# Minibinder variants against a Streptomyces Eco29kI family endonuclease

The surface covered by the binder lay mostly near the N-terminus of the target, an Eco29kI family restriction endonuclease from Streptomyces. It comprised a loop, the helix that follows, and a neighbouring patch from later in the chain. All structures and outcomes came from computational prediction and may not reflect real binding.

Target sequence: MDDAADTSGRFDPLRRENLERSVQWALESTPAVPLTSFPAAPVEGLYALYYVGSHSLYRPVSSSACAVPIYVGKSLPSGKSRSGMVIRGSMNRRLRTHLRSLEAVHDLDAQDFLVRYLPVDEIWTIGPERLMIGDHRPVWNVVAEGFGVHTQGSGRAGMTPRTFWDELHPGRPQAERQRDAKLSHTELQRAVRQHFARLADD

Starting binder, a helical minibinder of 76 residues: MSEFLRELEEKLDKIIEELEKSDGNLGLYQFLAFKTAFEYLEKAEESGDPELKKKVIKIAYEKVSKVMSAIKKRLQ

Predicted starting complex, target first:
């Protein structure tokens, strides 16, 4: 939009950022529901995970208020068919895969997670996801990355380092034969604690 | 063209009406209003008609501002 009409710094409802903020607000206004009993959401969308458990690393983000997410994500095509056709991922598939990840690891309980979700077309998720990550800096998006990375069998696992998430939370089958991540478990614990200390200082 | 602008006004007016009657997700109504305005602006851009674009902008400013005001009132 041309700036010729913007003479006062007034809110411009036609800027793309405002649309993206409205998606974020719509998501954050949905009820938080248990990830283990997530209702069917057969379309693409945006979601945020919230922690309510007692893991020592995540006490700073653990809250029944569900205001600060531990992870922000969106539904993406989950894979490719043998014919090369992109199989559109549903939010159900994406969130069930996350649930399996939480069930596979040894130090987290899937019952300690809630989700807010908003069914929207994929094109409306990219900007809002970026804005939420910038606003909240969810620890699984910006420090302990890799929660959202899912592989379906790999013949080259030994050549691939574990994600930081898998290094911090052992148990996912995809990581079983991978080599060590670039940061150790102890270094990652320190990074997580430093992250929350920095957020508390603002 | 007149039908195009009337459709935009009607869609936004319906969102305002539904917002006023609903206990639902206020952010959803804000999103729908912005999305509607953006979609009509994109179509006006594609038409290459600068006067149509100006009219869409004018309607969108007026109606989306009403949605925002109604939301603020509900949050008080």
């Amino acid at each position: 939009m041309d700036d010729a009409a913007d003479t006062s710094g007034r809110f411009d409802p036609l800027r793309r950022e405002n649309l993206e903020r409205s998606v974020q607000w719509a998501l954050e206004s949905t009820p938080a529901v248990p990830l283990t009993s997530f209702p069917a959401a057969p379309v693409e969308g945006l979601y945020a995970l919230y922690y309510v458990g007692s893991h020592s690393l995540y006490r700073p983000v653990s809250s029944s208020a569900c205001a600060v997410p531990i992870y922000v994500g969106k539904s993406l095509p989950s894979g490719k068919s043998r014919s090369g056709m992109v199989i559109r991922g549903s939010m159900n598939r994406r969130l069930r895969t996350h649930l399996r990840s939480l069930e596979a690891v040894h130090d987290l309980d899937a019952q300690d997670f809630l989700v807010r979700y908003l069914p929207v077309d994929e094109i409306w998720t990219i900007g809002p996801e970026r804005l939420m990550i910038g606003d909240h800096r969810p620890v699984w998006n910006v420090v302990a990355e890799g929660f959202g990375v899912h592989t379906q069998g790999s013949g080259r696992a030994g050549m691939t380092p574990r994600t930081f998430w898998d290094e911090l939370h052992p148990g996912r089958p995809q990581a079983e034969r991978q080599r060590d991540a670039k940061l150790s478990h102890t270094e990652l614990q320190r990074a997580v604690r430093q992250h929350f200390a920095r957020l508390a200082d603002d | 063209m007149s039908e195009f602008l009337r459709e935009l006004e009607e869609k936004l007016d319906k969102i305002i009406e539904e917002l006023e009657k609903s206990d639902g997700n206020l952010g959803l109504y804000q999103f729908l209003a912005f999305k509607t305005a953006f979609e009509y602006l994109e179509k006006a851009e594609e038409s290459g008609d600068p006067e149509l674009k100006k009219k869409v902008i004018k309607i969108a400013y007026e109606k989306v501002s009403k949605v925002m005001s109604a939301i603020k009132k509900r949050l008080q």

Each variant was made from, and compared with, the best design so far, called the parent sequence. All mutations were in the binder.

## 1. G27S

With G27S, in binder helix 2, the modelled interface deteriorated. Serine adds a small polar side chain, but neither this variant nor the starting design could be placed reliably on the target, so no contact explained the difference.

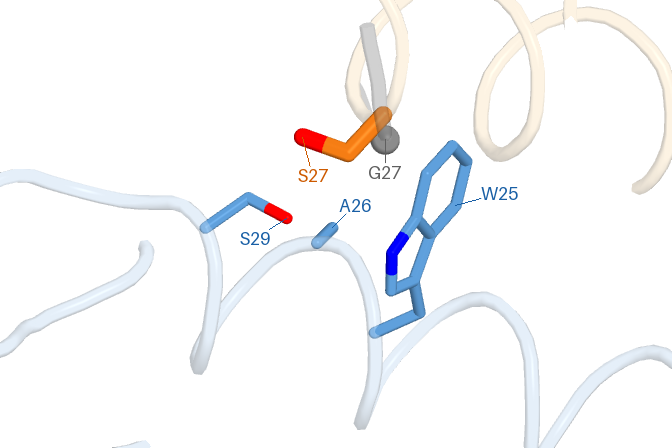
G27S is shown near target W25, A26 and S29, with the old side chain gray, the new one orange and target residues blue, as in all close-ups. These views use one predicted model apiece and draw its polar contacts as dashes; the text goes by what most predictions agree on, which may be fewer bonds.

## 2. L26Q and Q30L

L26Q and Q30L together made the modelled interface worse. They exchanged a hydrophobic and a polar side chain about a turn apart on helix 2, and the binder's placement remained uncertain.

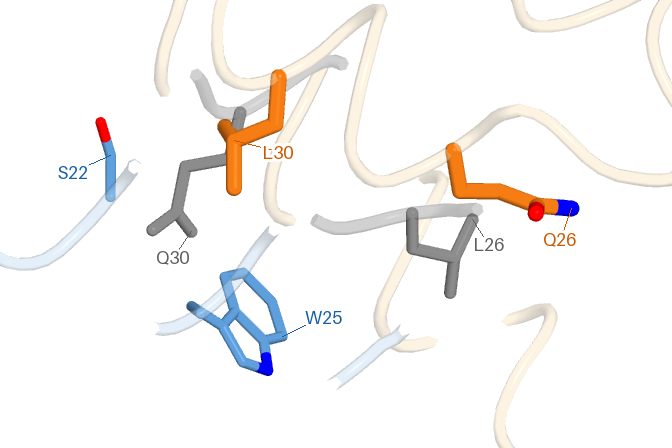
L26Q and Q30L are shown with target S22 and W25.

## 3. F34N and F38M

The modelled interface deteriorated under F34N and F38M. Two aromatic rings on helix 2 gave way to a short amide and a flexible thioether. This may have removed useful packing surface, although there was no dependable pose to confirm it.

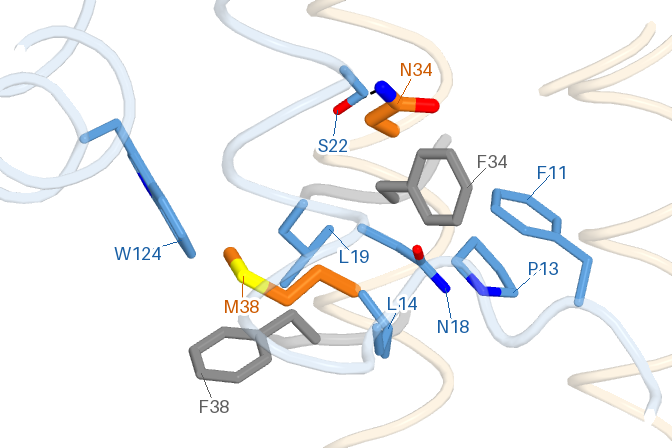
F34N and F38M are shown with target F11, P13, L14, N18, L19, S22 and W124.

## 4. K35M, L41V and I57L

Combining K35M and L41V in helix 2 with I57L in helix 3 gave a poorer modelled interface. Removing a charge and reshaping two aliphatic side chains left the docking unresolved. The starting design remained the parent sequence.

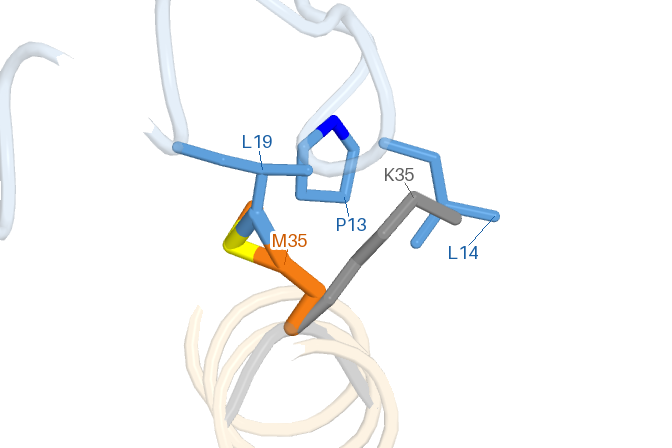
K35M is shown near target P13, L14 and L19, with the old binder laid onto the new pose.

## 5. I57Y

I57Y improved the modelled interface and was carried forward. The binder now took a defined position, with Y57 hydrogen-bonded to target D12 and resting against D12 and L14. Tyrosine probably suited this loop because it offers a hydroxyl for the aspartate and a ring for the leucine, a combination that isoleucine lacks.

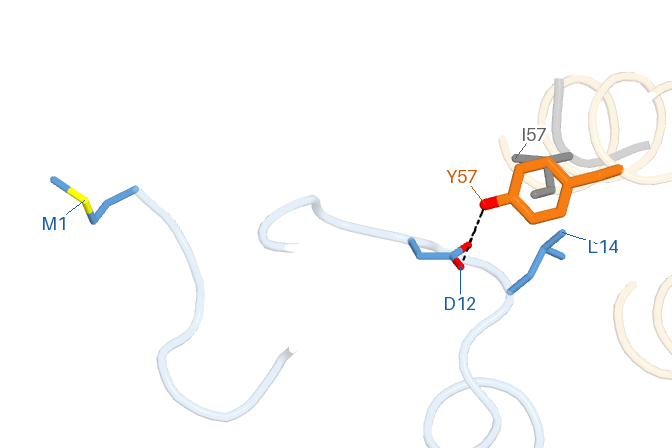
I57Y is shown with target M1, D12 and L14.

## 6. G27P and Q30N

G27P with Q30N brought an improvement in the modelled interface, and both were kept. Binder G27 had only grazed target S22, W25 and A26, whereas proline lay against W25, A26 and S29. Its rigid ring adds nonpolar surface and is often tolerated near the start of a helix.

The shorter binder N30 retained glutamine's contact with target W25 but not with S22, which binder F34 now reached. Binder L26 lost its contact with W25. The two mutations' contributions could not be separated.

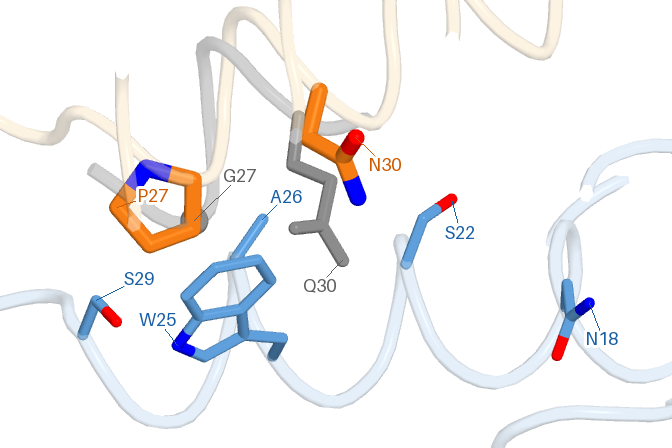
G27P and Q30N are shown with target N18, S22, W25, A26 and S29.

## 7. P27G, F34N and Y57I

After P27G, F34N and Y57I, the modelled interface deteriorated sharply, and the binder no longer had a well-defined position. The two reversions removed the proline from the target helix and the tyrosine from the target loop. Binder F34 had spanned both regions, touching target P13, L14, N18, L19 and S22, a surface that asparagine is probably too small to cover. Any of these losses could have contributed.

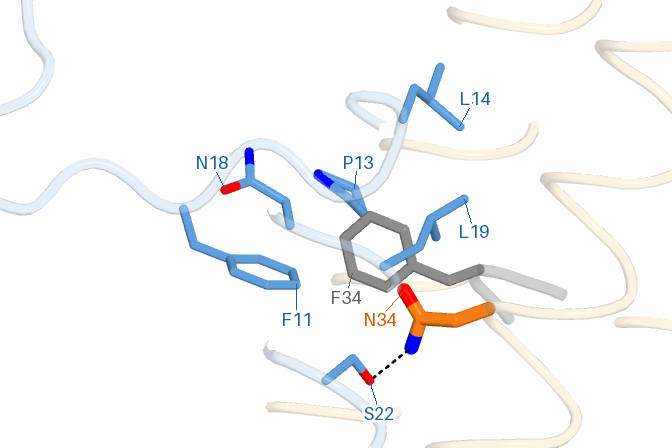
F34N is shown with target F11, P13, L14, N18, L19 and S22.

## 8. N25R, N30G and Y57L

N25R, N30G and Y57L left the modelled interface much worse, with no trustworthy pose. In the parent sequence, the binder's loop residue N25 had hydrogen-bonded to the backbone of target A26 and touched S29, while binder N30 had met target W25. Arginine is much longer than asparagine, glycine has no side chain, and leucine cannot reproduce Y57's hydrogen bond to target D12. All were plausible causes, but none was isolated.

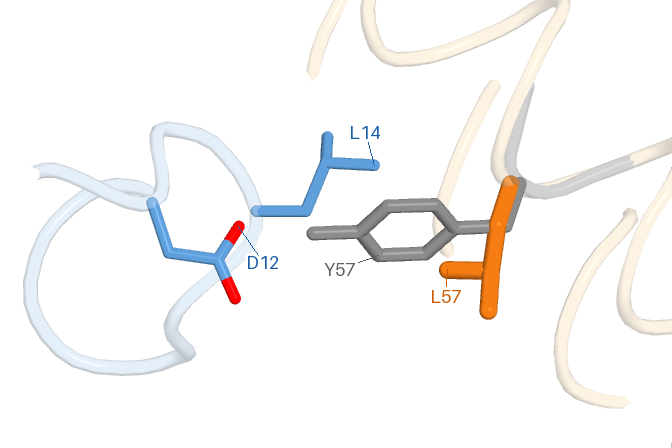
Y57L is shown with target D12 and L14, with the variant laid onto the earlier design's pose.

## 9. F31Y and K35A

The pair F31Y and K35A worsened the modelled interface. Tyrosine kept binder F31's contacts with target L19, S22, V23 and V120 but lost W124. Binder K35 had also leaned on W124, whereas alanine only brushed it and L19. Poorer coverage of this tryptophan was a likely cause, and the added hydroxyl may have been ill suited to a largely nonpolar patch.

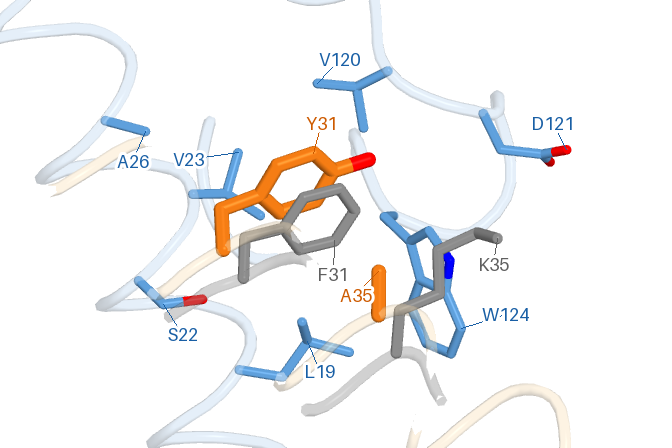
F31Y and K35A are shown with target L19, S22, V23, A26, V120, D121 and W124.

## 10. F38L, E39A and S65V

A large deterioration of the modelled interface followed F38L and E39A in helix 2 and S65V in helix 3. The placement became unreliable. Binder F38 had contacted target L14, R15, R16 and L19, while binder E39 and S65 had only skimmed target W124 and P13, respectively. Loss of the ring was therefore the leading suspect, though this variant could not establish it.

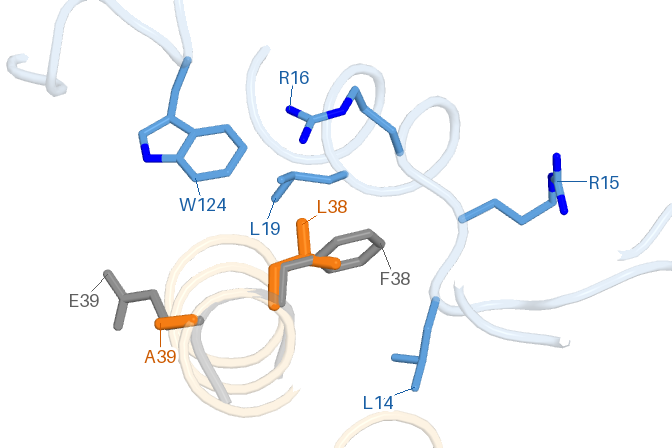
F38L and E39A are shown with target L14, R15, R16, L19 and W124.

## 11. F34Y

The modelled interface improved with F34Y, which entered the parent sequence. The ring still lay against target L14, N18, L19 and S22, and the contact with P13 became a hydrogen bond to its backbone. The gain probably came from adding a donor for an available carbonyl while preserving the aromatic packing.

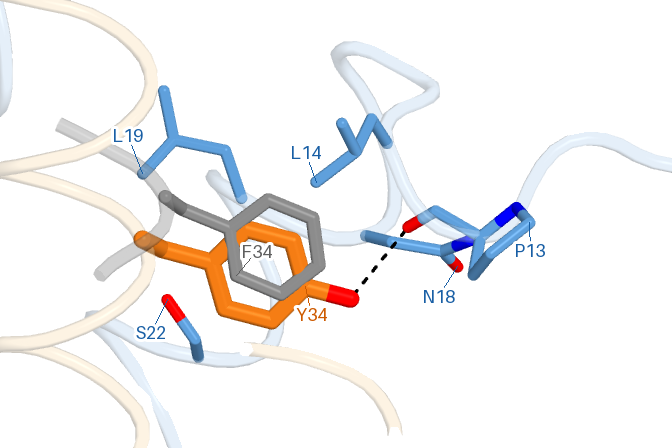
F34Y is shown with target P13, L14, N18, L19 and S22.

## 12. F38L

F38L alone caused the modelled interface to deteriorate severely. Phenylalanine had rested against target L14, R15 and L19, but with leucine the binder could not be positioned with confidence. Since both residues are hydrophobic, the site seemed to need the ring's size and flat shape, consistent with variants 3 and 10.

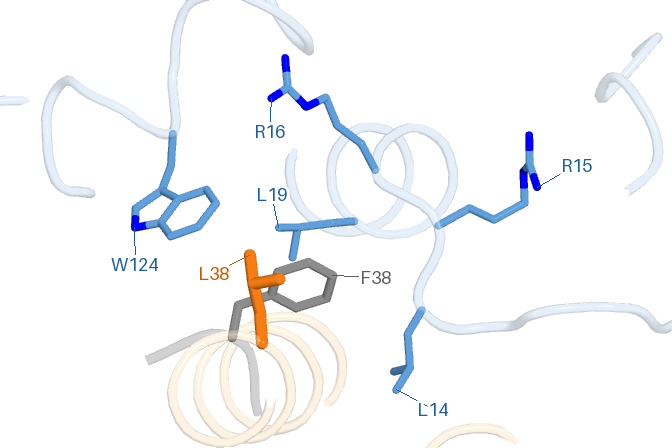
F38L is shown with target L14, R15, R16, L19 and W124.

## 13. F31M and K35V

F31M and K35V improved the modelled interface greatly and were both retained. Methionine kept binder F31's contacts with target S22 and V23, gave up V120, and reached A26 and L118. Binder K35 had by now only a marginal contact with target L19, whereas valine sat against W124. A flexible nonpolar chain beside a compact one may have fitted this patch more closely, but neither was tested alone.

Elsewhere, binder F38 gained target W124, binder M68 reached target F11, and binder E42 formed a salt bridge with target R16. Binder N25 lost its hydrogen bond to target A26 and its contact with S29, and binder Y34 left target L14. These changes suggested that the binder had settled slightly differently.

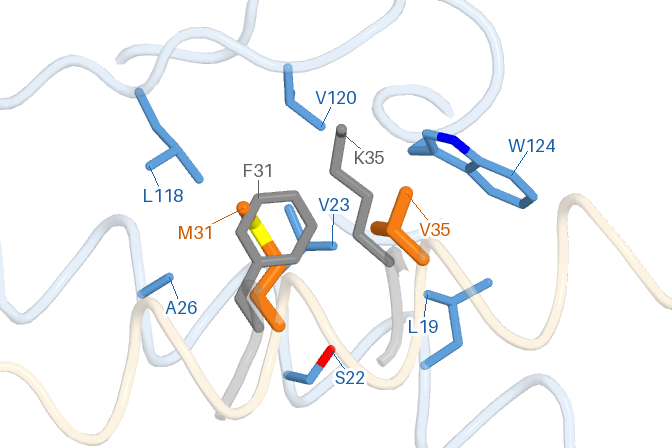
F31M and K35V are shown with target L19, S22, V23, A26, L118, V120 and W124.

## 14. M68R

With M68R in helix 3, the modelled interface became far worse. Methionine had lain against target F11 and P13, and the arginine variant had no dependable pose. A charge beside these nonpolar rings could have been costly, at least in this parent sequence.

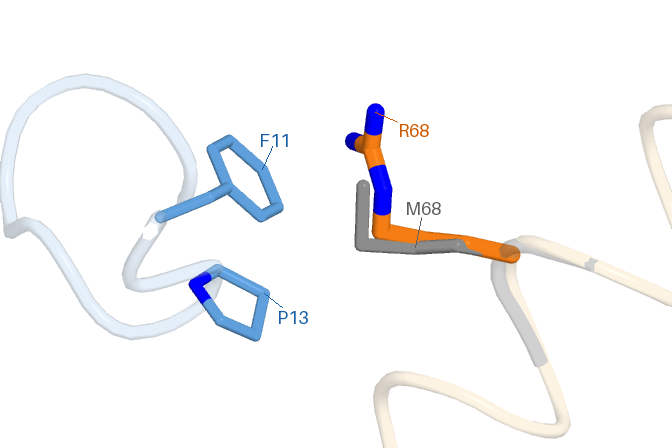
M68R is shown with target F11 and P13, with the variant laid onto the earlier design's pose.

## 15. Y29L, M68R and R74K

Y29L, M68R and R74K together improved the modelled interface, and all three were carried forward. Binder R68 kept methionine's contact with target P13 but not F11, and binder Y34 lost its hydrogen bond to P13. Binder positions 29 and 74 had no persistent target contact before or after.

The contacts did not explain the gain. Because M68R alone had fared so badly, Y29L, R74K or both evidently compensated, perhaps by altering the binder's own helical packing.

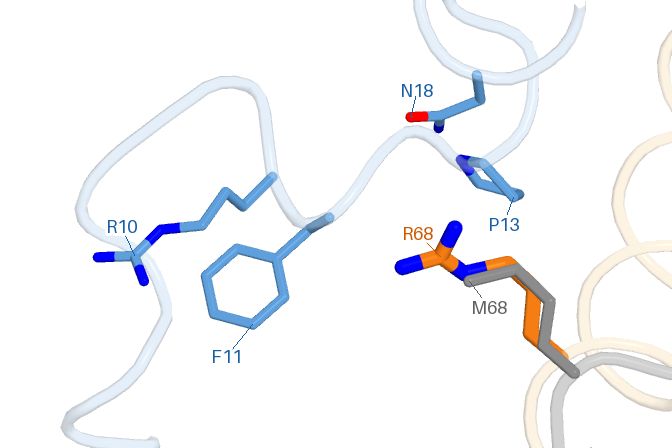
M68R is shown with target R10, F11, P13 and N18.

## 16. E39L and Y61E

The modelled interface deteriorated markedly with E39L and Y61E, and the pose became uncertain. Binder E39 had touched target W124, and binder Y61 had lain against target P13. Aromatic rings pair well with proline, whereas glutamate would remove that ring and bring negative charge near target D12. This made Y61E a plausible cause, but E39L could not be excluded.

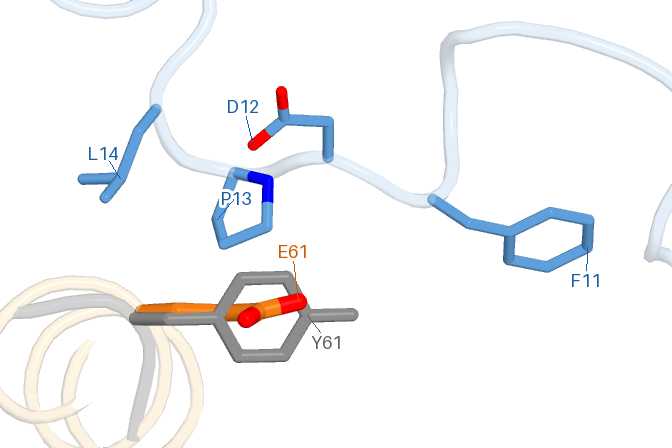
Y61E is shown with target F11, D12, P13 and L14, with the variant laid onto the earlier design's pose.

## Final design and target preferences

Variant 15 was the best design overall, with a confidently predicted interface far better than that of the start. It carried G27P, Y29L, Q30N, F31M, F34Y, K35V, I57Y, M68R and R74K.

Final binder: MSEFLRELEEKLDKIIEELEKSDGNLPLLNMLAYVTAFEYLEKAEESGDPELKKKVYKIAYEKVSKVRSAIKKKLQ

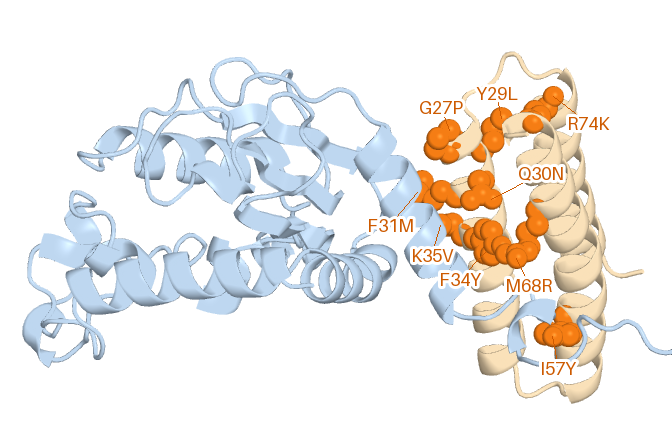
The final complex is shown with the target pale blue, the binder pale orange and side chains that differ from the start as orange spheres.

The predictions favored aromatic side chains along the target's loop and adjoining helix. The best-supported choices, each isolated by a single mutation, were binder Y57 at target D12 and L14, binder F38 at L14, R16, L19 and W124, and binder Y34 at N18, L19 and S22. Tyrosine's hydrogen bond at position 57 persisted in the final design, while that at position 34 proved dispensable. Binder A60 and V64 added nonpolar cover for target L14, and binder Y61 and R68 met target P13.

The rest of the site favored compact or flexible, mostly nonpolar side chains, although these were tested only in combination. Binder P27, N30, I71 and L75 surrounded target W25, binder M31 covered target S22, V23 and A26, and binder V35 joined F38 and E39 at target W124.

The predictions argued against leucine at binder position 38 and, less directly, against giving up the rings at 34, 57 or 61 or reducing coverage of target W124. Arginine at binder position 68 was unfavorable alone and was accommodated only alongside Y29L and R74K.